Client: The target is the HTH-type transcriptional regulator AdhR: MTTLSPAAAADRTGVSIDTLRYYEREGLIGPIRRSPGGRREYTEDDIFWIGLVTCFREAGLGIADLREFVAILRAEHSARDRVAFLRERRAALEHRVAALHRAMEVLDDKISYYGAGS

The starting nanobody is: AVQLQASGGGFVQPGGSLRLSCAASGFTSGFSAMGWFRQAPGKEREFVSSIYVFMDMTNYADSVKGRFTISRDNSKNTVYLQMNSLRAEDTATYYCAKMEYINPGTYREYWGQGTQVTVSS

In silico complex, binder last:
């Protein structure tokens, strides 16, 4: 069994200690266990969920969407409601991927045009 | 049940390389971390490296940083440990492990059989 200090958890996840506290405050992770001395102790489970939340934020999900996602994982919705929400979020992500793909195609076209010498 | 199969161990001279594989079979989840632990005779089992399967979050023990690289192939439910610049101190039985995260605060862990790595001239 291994727990991580706030500094180690921040290093592992690539986010700041302030971000870890923000995630806990907003209900996106935790509650985080405390040592007898009061210091936060992050488990590998916590690290996984921090990584997932960060991944979704980088993909463009806002805090409200993330709260709803976490609520689903904590069984705060019916099974039917959960699947419908997840499918909607997946479709939104597919749309973003397609948009990024189109942007990369434009960049490739311009790289080719200007790389041809003038 | 999840089953883990580790392979790729063997004998190698100091400075050599080996690549370990750990394939997960049975019912598996991408909501997981997989990794490697090792145990030398007379010593406690120690952490080597881990990776979260659906994202690129890796971890390494200080003793292997810069020499070992963990990677994943999600299409095969397999993780790899590329071990370079091997030293006699790396001699151990290497165990693959998987931690499946079900929901916040709920997880299951699985262990594979060990594969022997021997670094000797």
């Amino acid at each position: 069994m291994t727990t991580l200090s706030p500094a180690a958890a921040a290093d592992r996840t690539g986010v700041s200690i302030d971000t870890l506290r923000y995630y806990e405050r907003e209900g996106l992770i935790g509650p985080i266990r405390r040592s007898p001395g009061g210091r936060r102790e992050y488990t590998e489970d916590d690290i996984f969920w921090i990584g997932l939340v960060t991944c979704f934020r980088e993909a463009g999900l806002g805090i409200a969407d993330l709260r709803e996602f976490v609520a689903i994982l904590r069984a705060e919705h019916s099974a039917r409601d959960r699947v419908a929400f997840l499918r909607e979020r997946r479709a939104a992500l597919e749309h973003r991927v397609a948009a990024l793909h189109r942007a990369m195609e434009v960049l490739d076209d311009k790289i080719s045009y200007y790389g041809a010498g003038s | 049940a999840v089953q883990l199969q580790a392979s790729g161990g063997g004998f190698v001279q100091p400075g050599g390389s080996l690549r370990l594989s750990c394939a997960a079979s049975g019912f598996t989840s991408g909501f997981s971390a997989m990794g490697w632990f090792r145990q030398a005779p007379g010593k406690e089992r120690e952490f080597v490296s881990s990776i979260y399967v659906f994202m690129d979050m890796t971890n390494y023990a200080d003793s292997v940083k810069g020499r070992f690289t963990i990677s994943r192939d999600n299409s095969k439910n397999t993780v790899y440990l590329q071990m370079n610049s091997l030293r006699a101190e790396d001699t151990a039985t290497y165990y693959c492990a998987k931690m499946e995260y079900i929901n916040p605060g709920t997880y299951r862990e699985y262990w594979g059989q060990g594969t022997q790595v021997t670094v000797s001239s």

Consultant: However plausible they seem, all structures and binding effects here are predicted, not measured.

Client: Numbering each chain sequentially, what does F54W in the binder's CDR2 do?

Consultant: It ranks about the same, so the starting design remains the incumbent. Phe54 rests against the target's Phe48 and Leu52. The larger tryptophan keeps both and reaches target Cys55, while binder Asn103 settles against target Leu73. The added contact brings no evident advantage.

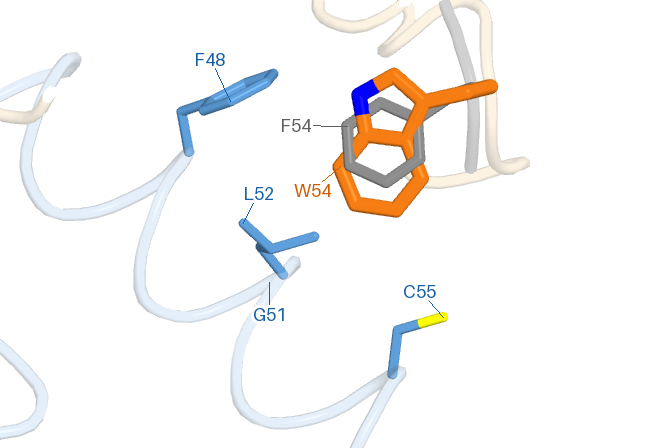
F54W, with the old side chain in gray, the new one in orange, and target Phe48, Gly51, Leu52 and Cys55 in blue. Dashes in these pictures mark polar contacts in a single prediction; the text counts only contacts that most of the models share.

Client: What about F31Y in CDR1, with P104V and Y107H in CDR3?

Consultant: That design ranks worse and is dropped. In the incumbent, Phe31 lies against target Phe48, Trp49 and Leu52, Pro104 meets target Trp49 and Leu73, and Tyr107 has no lasting contact. The variant cannot be placed reliably. A hydroxyl in a hydrophobic patch or the loss of proline's rigidity might hurt, but neither is isolated.

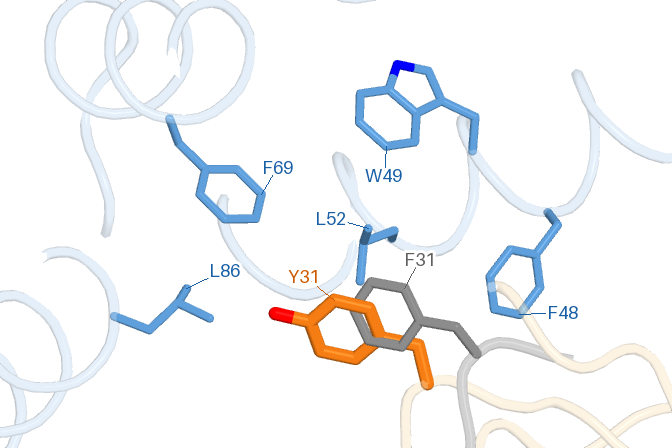
F31Y among target residues including Phe48, Trp49 and Leu52.

Client: And Y52R in CDR2, with Y101N and P104I in CDR3?

Consultant: Predicted binding is far weaker. The incumbent's Tyr52 hydrogen-bonds to target Glu44 and leans on Ile47 and Phe48, and binder Tyr101 also touches that phenylalanine. No dependable pose emerges, though removing both aromatic rings along with the proline plausibly strips away important packing.

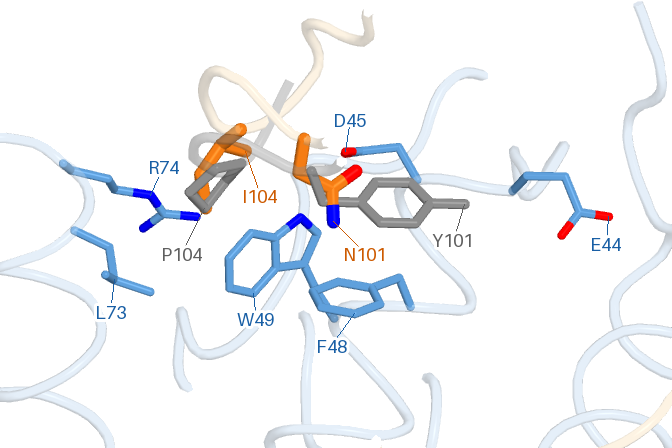
P104I and Y101N overlaid on the earlier pose, near target Asp45, Phe48, Trp49 and Leu73.

Client: How do F31L, M57L and N103Y, one in each CDR, fare?

Consultant: Together they outperform the start in silico and become the incumbent. Asn103 only grazes the target, whereas Tyr103 lies against its Leu73 and Arg74, whose long side chains can support a ring. Leu31 keeps only target Phe48 from the old packing, and residue 57 trades target Thr13 for a light touch on Arg12 and Ile47. Binder Pro104 exchanges target Leu73 for Ile29 and Val70, and binder Tyr107 meets target Asp45. The new tyrosine is an appealing explanation, but the credit belongs to the set.

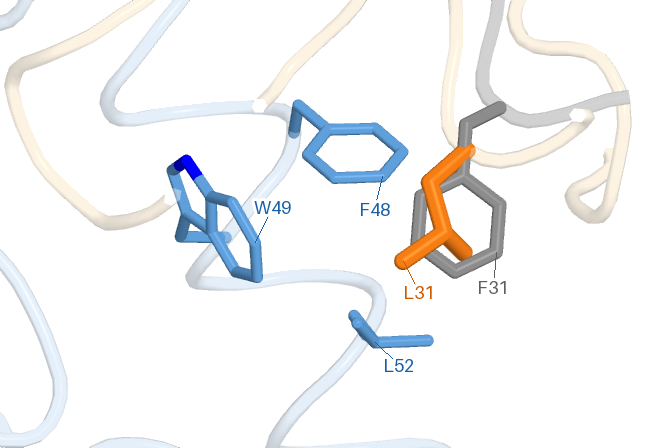
F31L beside target Phe48, Trp49 and Leu52.

Client: What happens with L57V and N59K in CDR2, plus I102V in CDR3?

Consultant: The design ranks far worse. Binder Asn59 touches target Arg12 and hydrogen-bonds to Glu44, while binder Leu57 and Ile102 make only glancing contacts. Lysine could lose that bond and bring a positive charge near the arginine, but without a trustworthy pose or separate mutations this is conjecture.

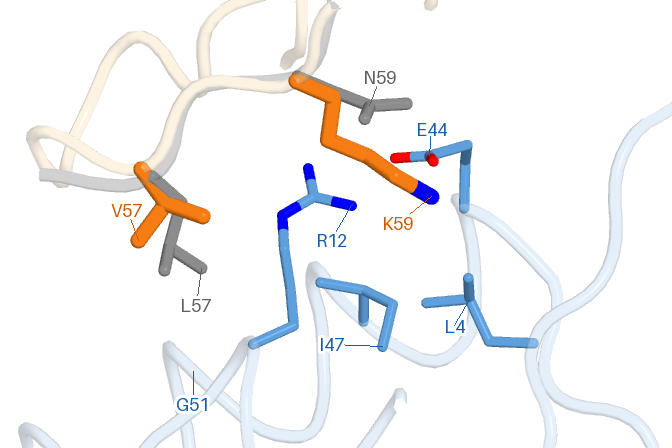
N59K and L57V overlaid on the earlier pose, near target Arg12, Glu44 and Ile47.

Client: And I102R alone?

Consultant: It underperforms in silico, so Ile102 stays. Both side chains merely brush target Trp49 and Leu73, and the contacts do not explain the loss.

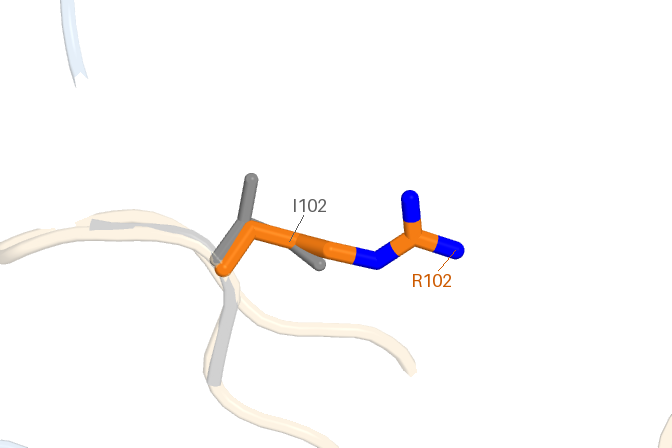
I102R, with no target residue close enough to draw.

Client: What does M99R in CDR3 do?

Consultant: It is predicted to stabilize the complex and is carried forward. Met99 has no consistent partner, but Arg99 forms a salt bridge with Asp45 on a target helix. Binder Tyr101 also gains a hydrogen bond to that aspartate, while the backbone of binder Gly105 loses one. The likely benefit is that a long, positive side chain gives an unused position a complementary charge.

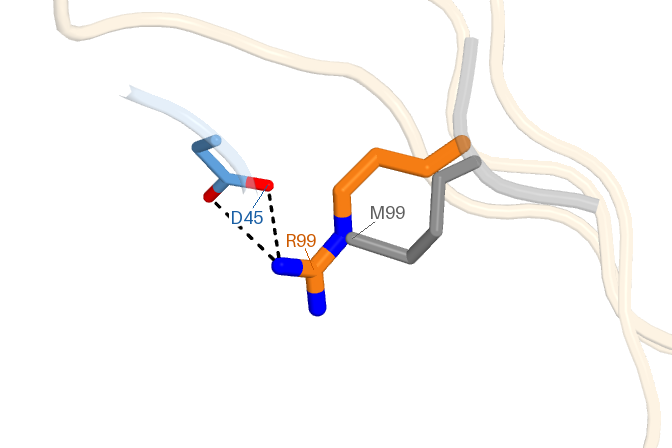
M99R beside target Asp45.

Client: How about Y101F in the same loop?

Consultant: Predicted binding is stronger, making this the new incumbent. Phe101 gives up the hydrogen bond to target Asp45 but keeps the ring against Asp45, Phe48 and Trp49. Binder Tyr52 moves its hydrogen bonds from target Glu44 to the side chain and backbone of Asp45, and binder Leu31 loses contact with target Leu52. The ring seems to be what matters at 101, and removing its hydroxyl may let Tyr52 engage the aspartate instead.

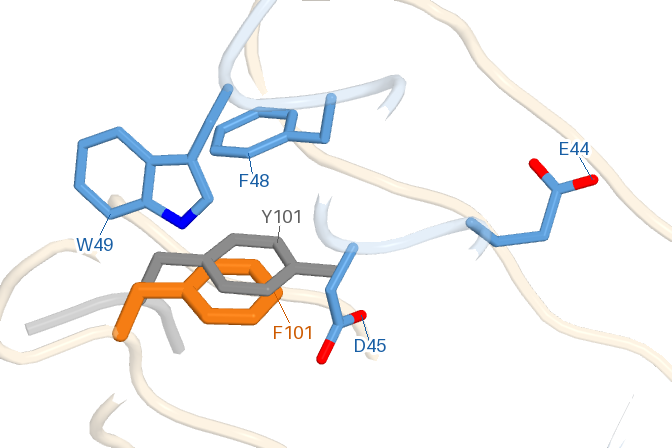
Y101F with target Glu44, Asp45, Phe48 and Trp49.

Client: What comes of combining Y52I in CDR2 with F101S and G105D in CDR3?

Consultant: They are predicted to destabilize the complex greatly, and the binder's placement becomes uncertain. The mutations remove two rings that contact target Phe48, along with Tyr52's hydrogen bonds. They also replace Gly105, whose backbone bonds to that of Gly30 in a target loop, where a charged side chain may fit poorly. Any of these could contribute.

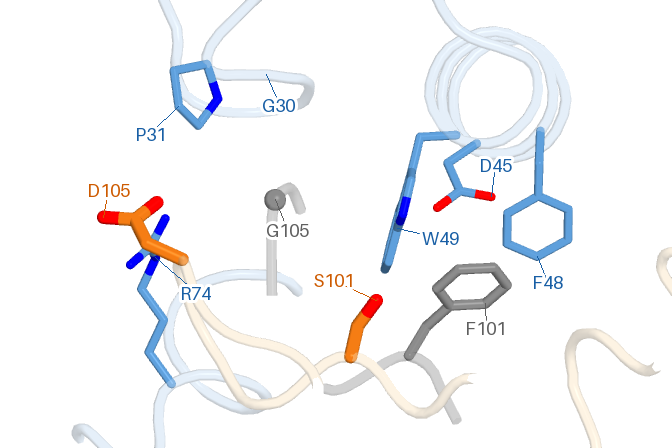
F101S and G105D overlaid on the earlier pose, near target Gly30, Asp45, Phe48 and Trp49.

Client: And Y52W by itself?

Consultant: It ranks worse than the incumbent. Tryptophan sits against target Ile47 and Phe48 but lacks tyrosine's hydrogen bonds to Asp45, and binder Asn59 loses its contact with target Glu44. A bigger ring apparently cannot replace a well-placed hydroxyl.

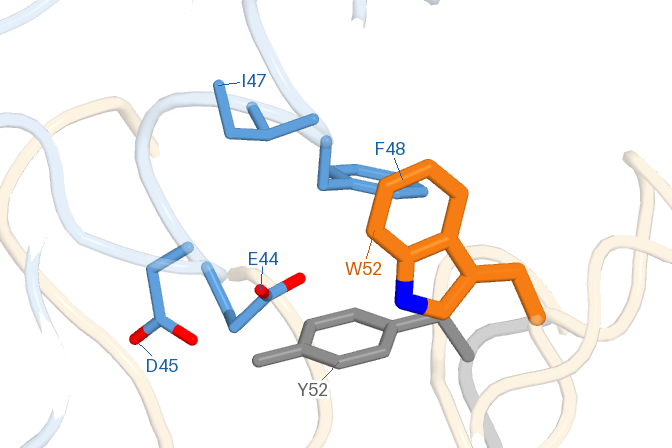
Y52W with target Glu44, Asp45, Ile47 and Phe48.

Client: How does Y107K in CDR3 compare?

Consultant: It underperforms in silico by a wide margin. Tyr107 only skims target Asp45, while Lys107 forms a salt bridge with it. However, binder Tyr52 loses its hold on Asp45 and returns its hydrogen bonds to target Glu44, as binder Leu31 regains target Leu52. With Arg99 already paired to the aspartate, a second positive binder residue may disrupt more than it adds.

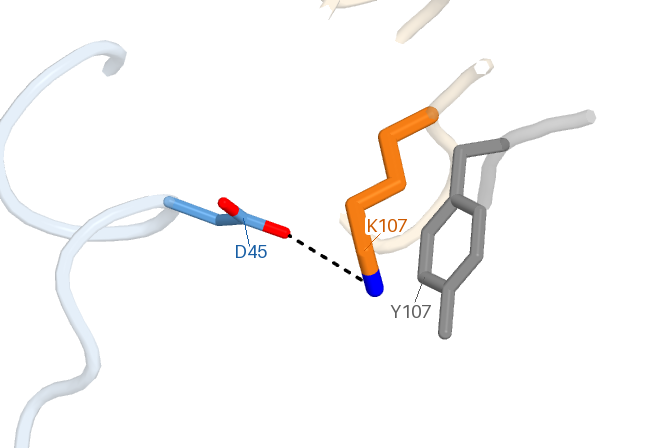
Y107K beside target Asp45.

Client: What about L31I, N59G and G105K, spread across the three CDRs?

Consultant: Predicted binding is much weaker, with no credible pose. In the incumbent, Leu31 rests on target Phe48 and Trp49, Asn59 touches target Glu44, and Gly105 bonds to target Gly30. Altered branching, a lost side chain and added bulk near the target loop are all possible causes that this design cannot separate.

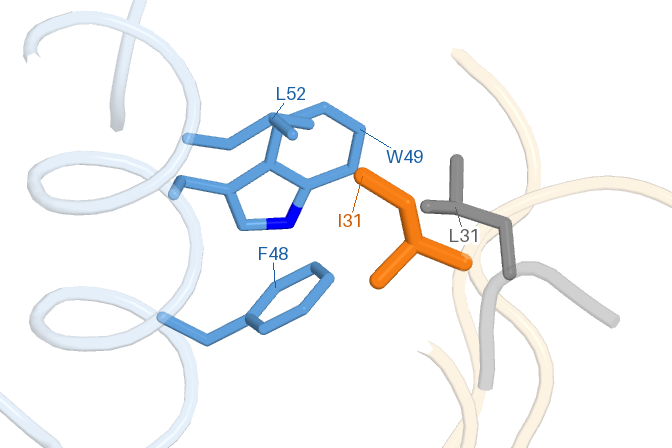
L31I overlaid on the earlier pose, near target Phe48, Trp49 and Leu52.

Client: What does I102L in CDR3 change?

Consultant: The ranking is essentially unchanged, and the incumbent stands. Leucine, like isoleucine, just grazes target Leu73, consistent with a peripheral position that tolerates a similar hydrophobic residue.

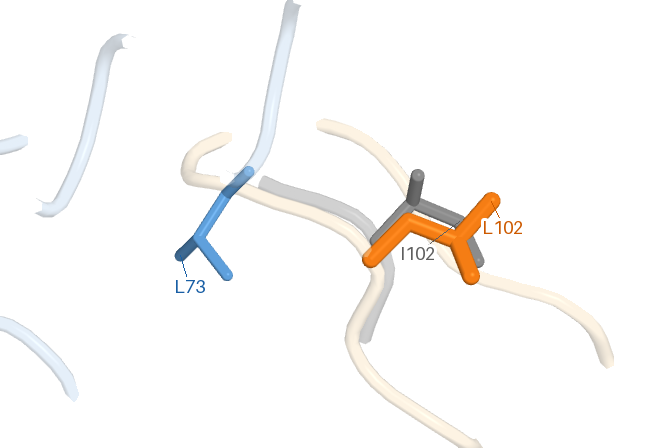
I102L beside target Leu73.

Client: And T58F in CDR2?

Consultant: It ranks about level with the incumbent and is not kept. Neither threonine nor phenylalanine makes persistent contact with the target, so the ring presumably has nothing to pack against.

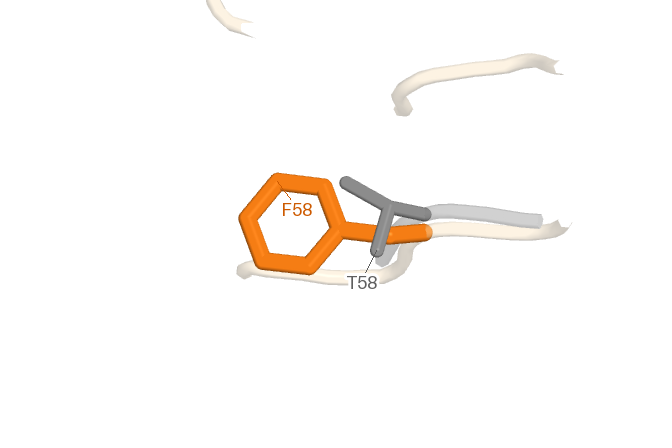
T58F, with no target residue near enough to show.

Client: How does Y52I do on its own?

Consultant: It is predicted to destabilize the complex. Isoleucine touches target Glu44, Ile47 and Phe48, but its side chain cannot hydrogen-bond to Asp45. Binder Met55 loses target Phe48 and Leu52, and binder Gly105 loses its bond to target Gly30. New contacts from binder Phe54 to target Leu52, and from binder Leu57 and Thr58 to target Arg12, apparently fail to compensate.

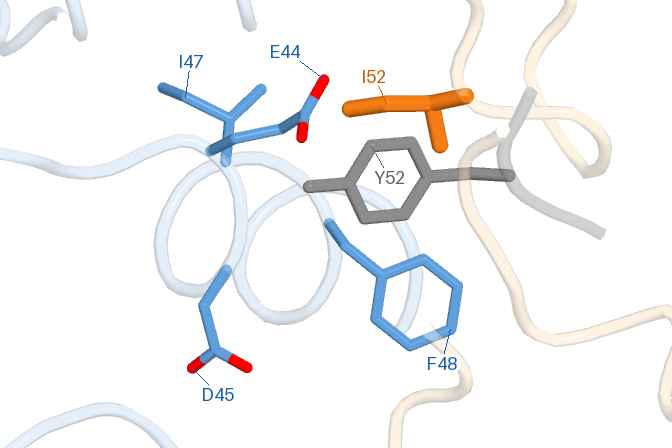
Y52I with target Glu44, Asp45, Ile47 and Phe48.

Client: And Y52I together with the neighbouring V53I and with I102L?

Consultant: This ranks worse than the incumbent too. Ile52 again packs without hydrogen bonds, residue 53 loses its faint contact with target Phe48, and Leu102 stays marginal. The pose shifts, with binder Phe54 replacing Met55 against target Phe48 and Leu52. Losing Tyr52 may be explanation enough, since Y52I also underperforms alone.

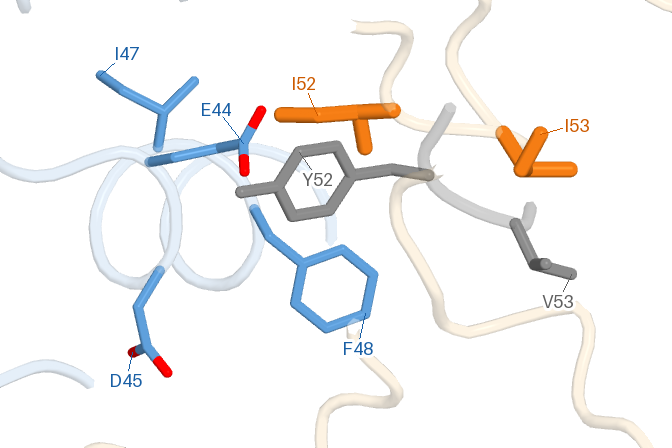
Y52I and V53I with target Glu44, Asp45, Ile47 and Phe48.

Client: Which design ranks best overall?

Consultant: The one carrying F31L, M57L, M99R, Y101F and N103Y. It ranks far better than the start, and its interface is predicted with moderate confidence.

Its sequence is: AVQLQASGGGFVQPGGSLRLSCAASGFTSGLSAMGWFRQAPGKEREFVSSIYVFMDLTNYADSVKGRFTISRDNSKNTVYLQMNSLRAEDTATYYCAKREFIYPGTYREYWGQGTQVTVSS

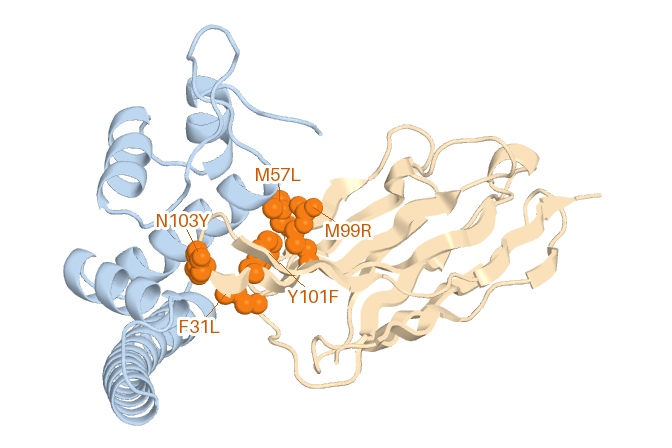
The final complex, with the target pale blue, the binder pale orange and the side chains that differ from the start as orange spheres.

Client: What does this target want from a binder?

Consultant: The predictions favor hydrophobic cover over the target helix around Phe48 and Trp49, supplied by binder Leu31, Met55, Leu57 and Phe101. Next to it, they favor two polar partners for target Asp45: a salt bridge from Arg99 and hydrogen bonds from Tyr52. The best design also sets Tyr103 against target Leu73 and Arg74, Asn59 against target Glu44, and the compact Pro104 and Gly105 along the target loop from Leu28 to Gly30, although no single mutation isolates those roles.

They disfavor replacing binder Tyr52 with tryptophan or isoleucine, putting arginine at 102, or adding lysine at 107 as a further partner for target Asp45. Extra bulk at binder positions 54 and 58 brings no predicted gain, and a new contact, even a salt bridge, should be weighed against the ones it displaces.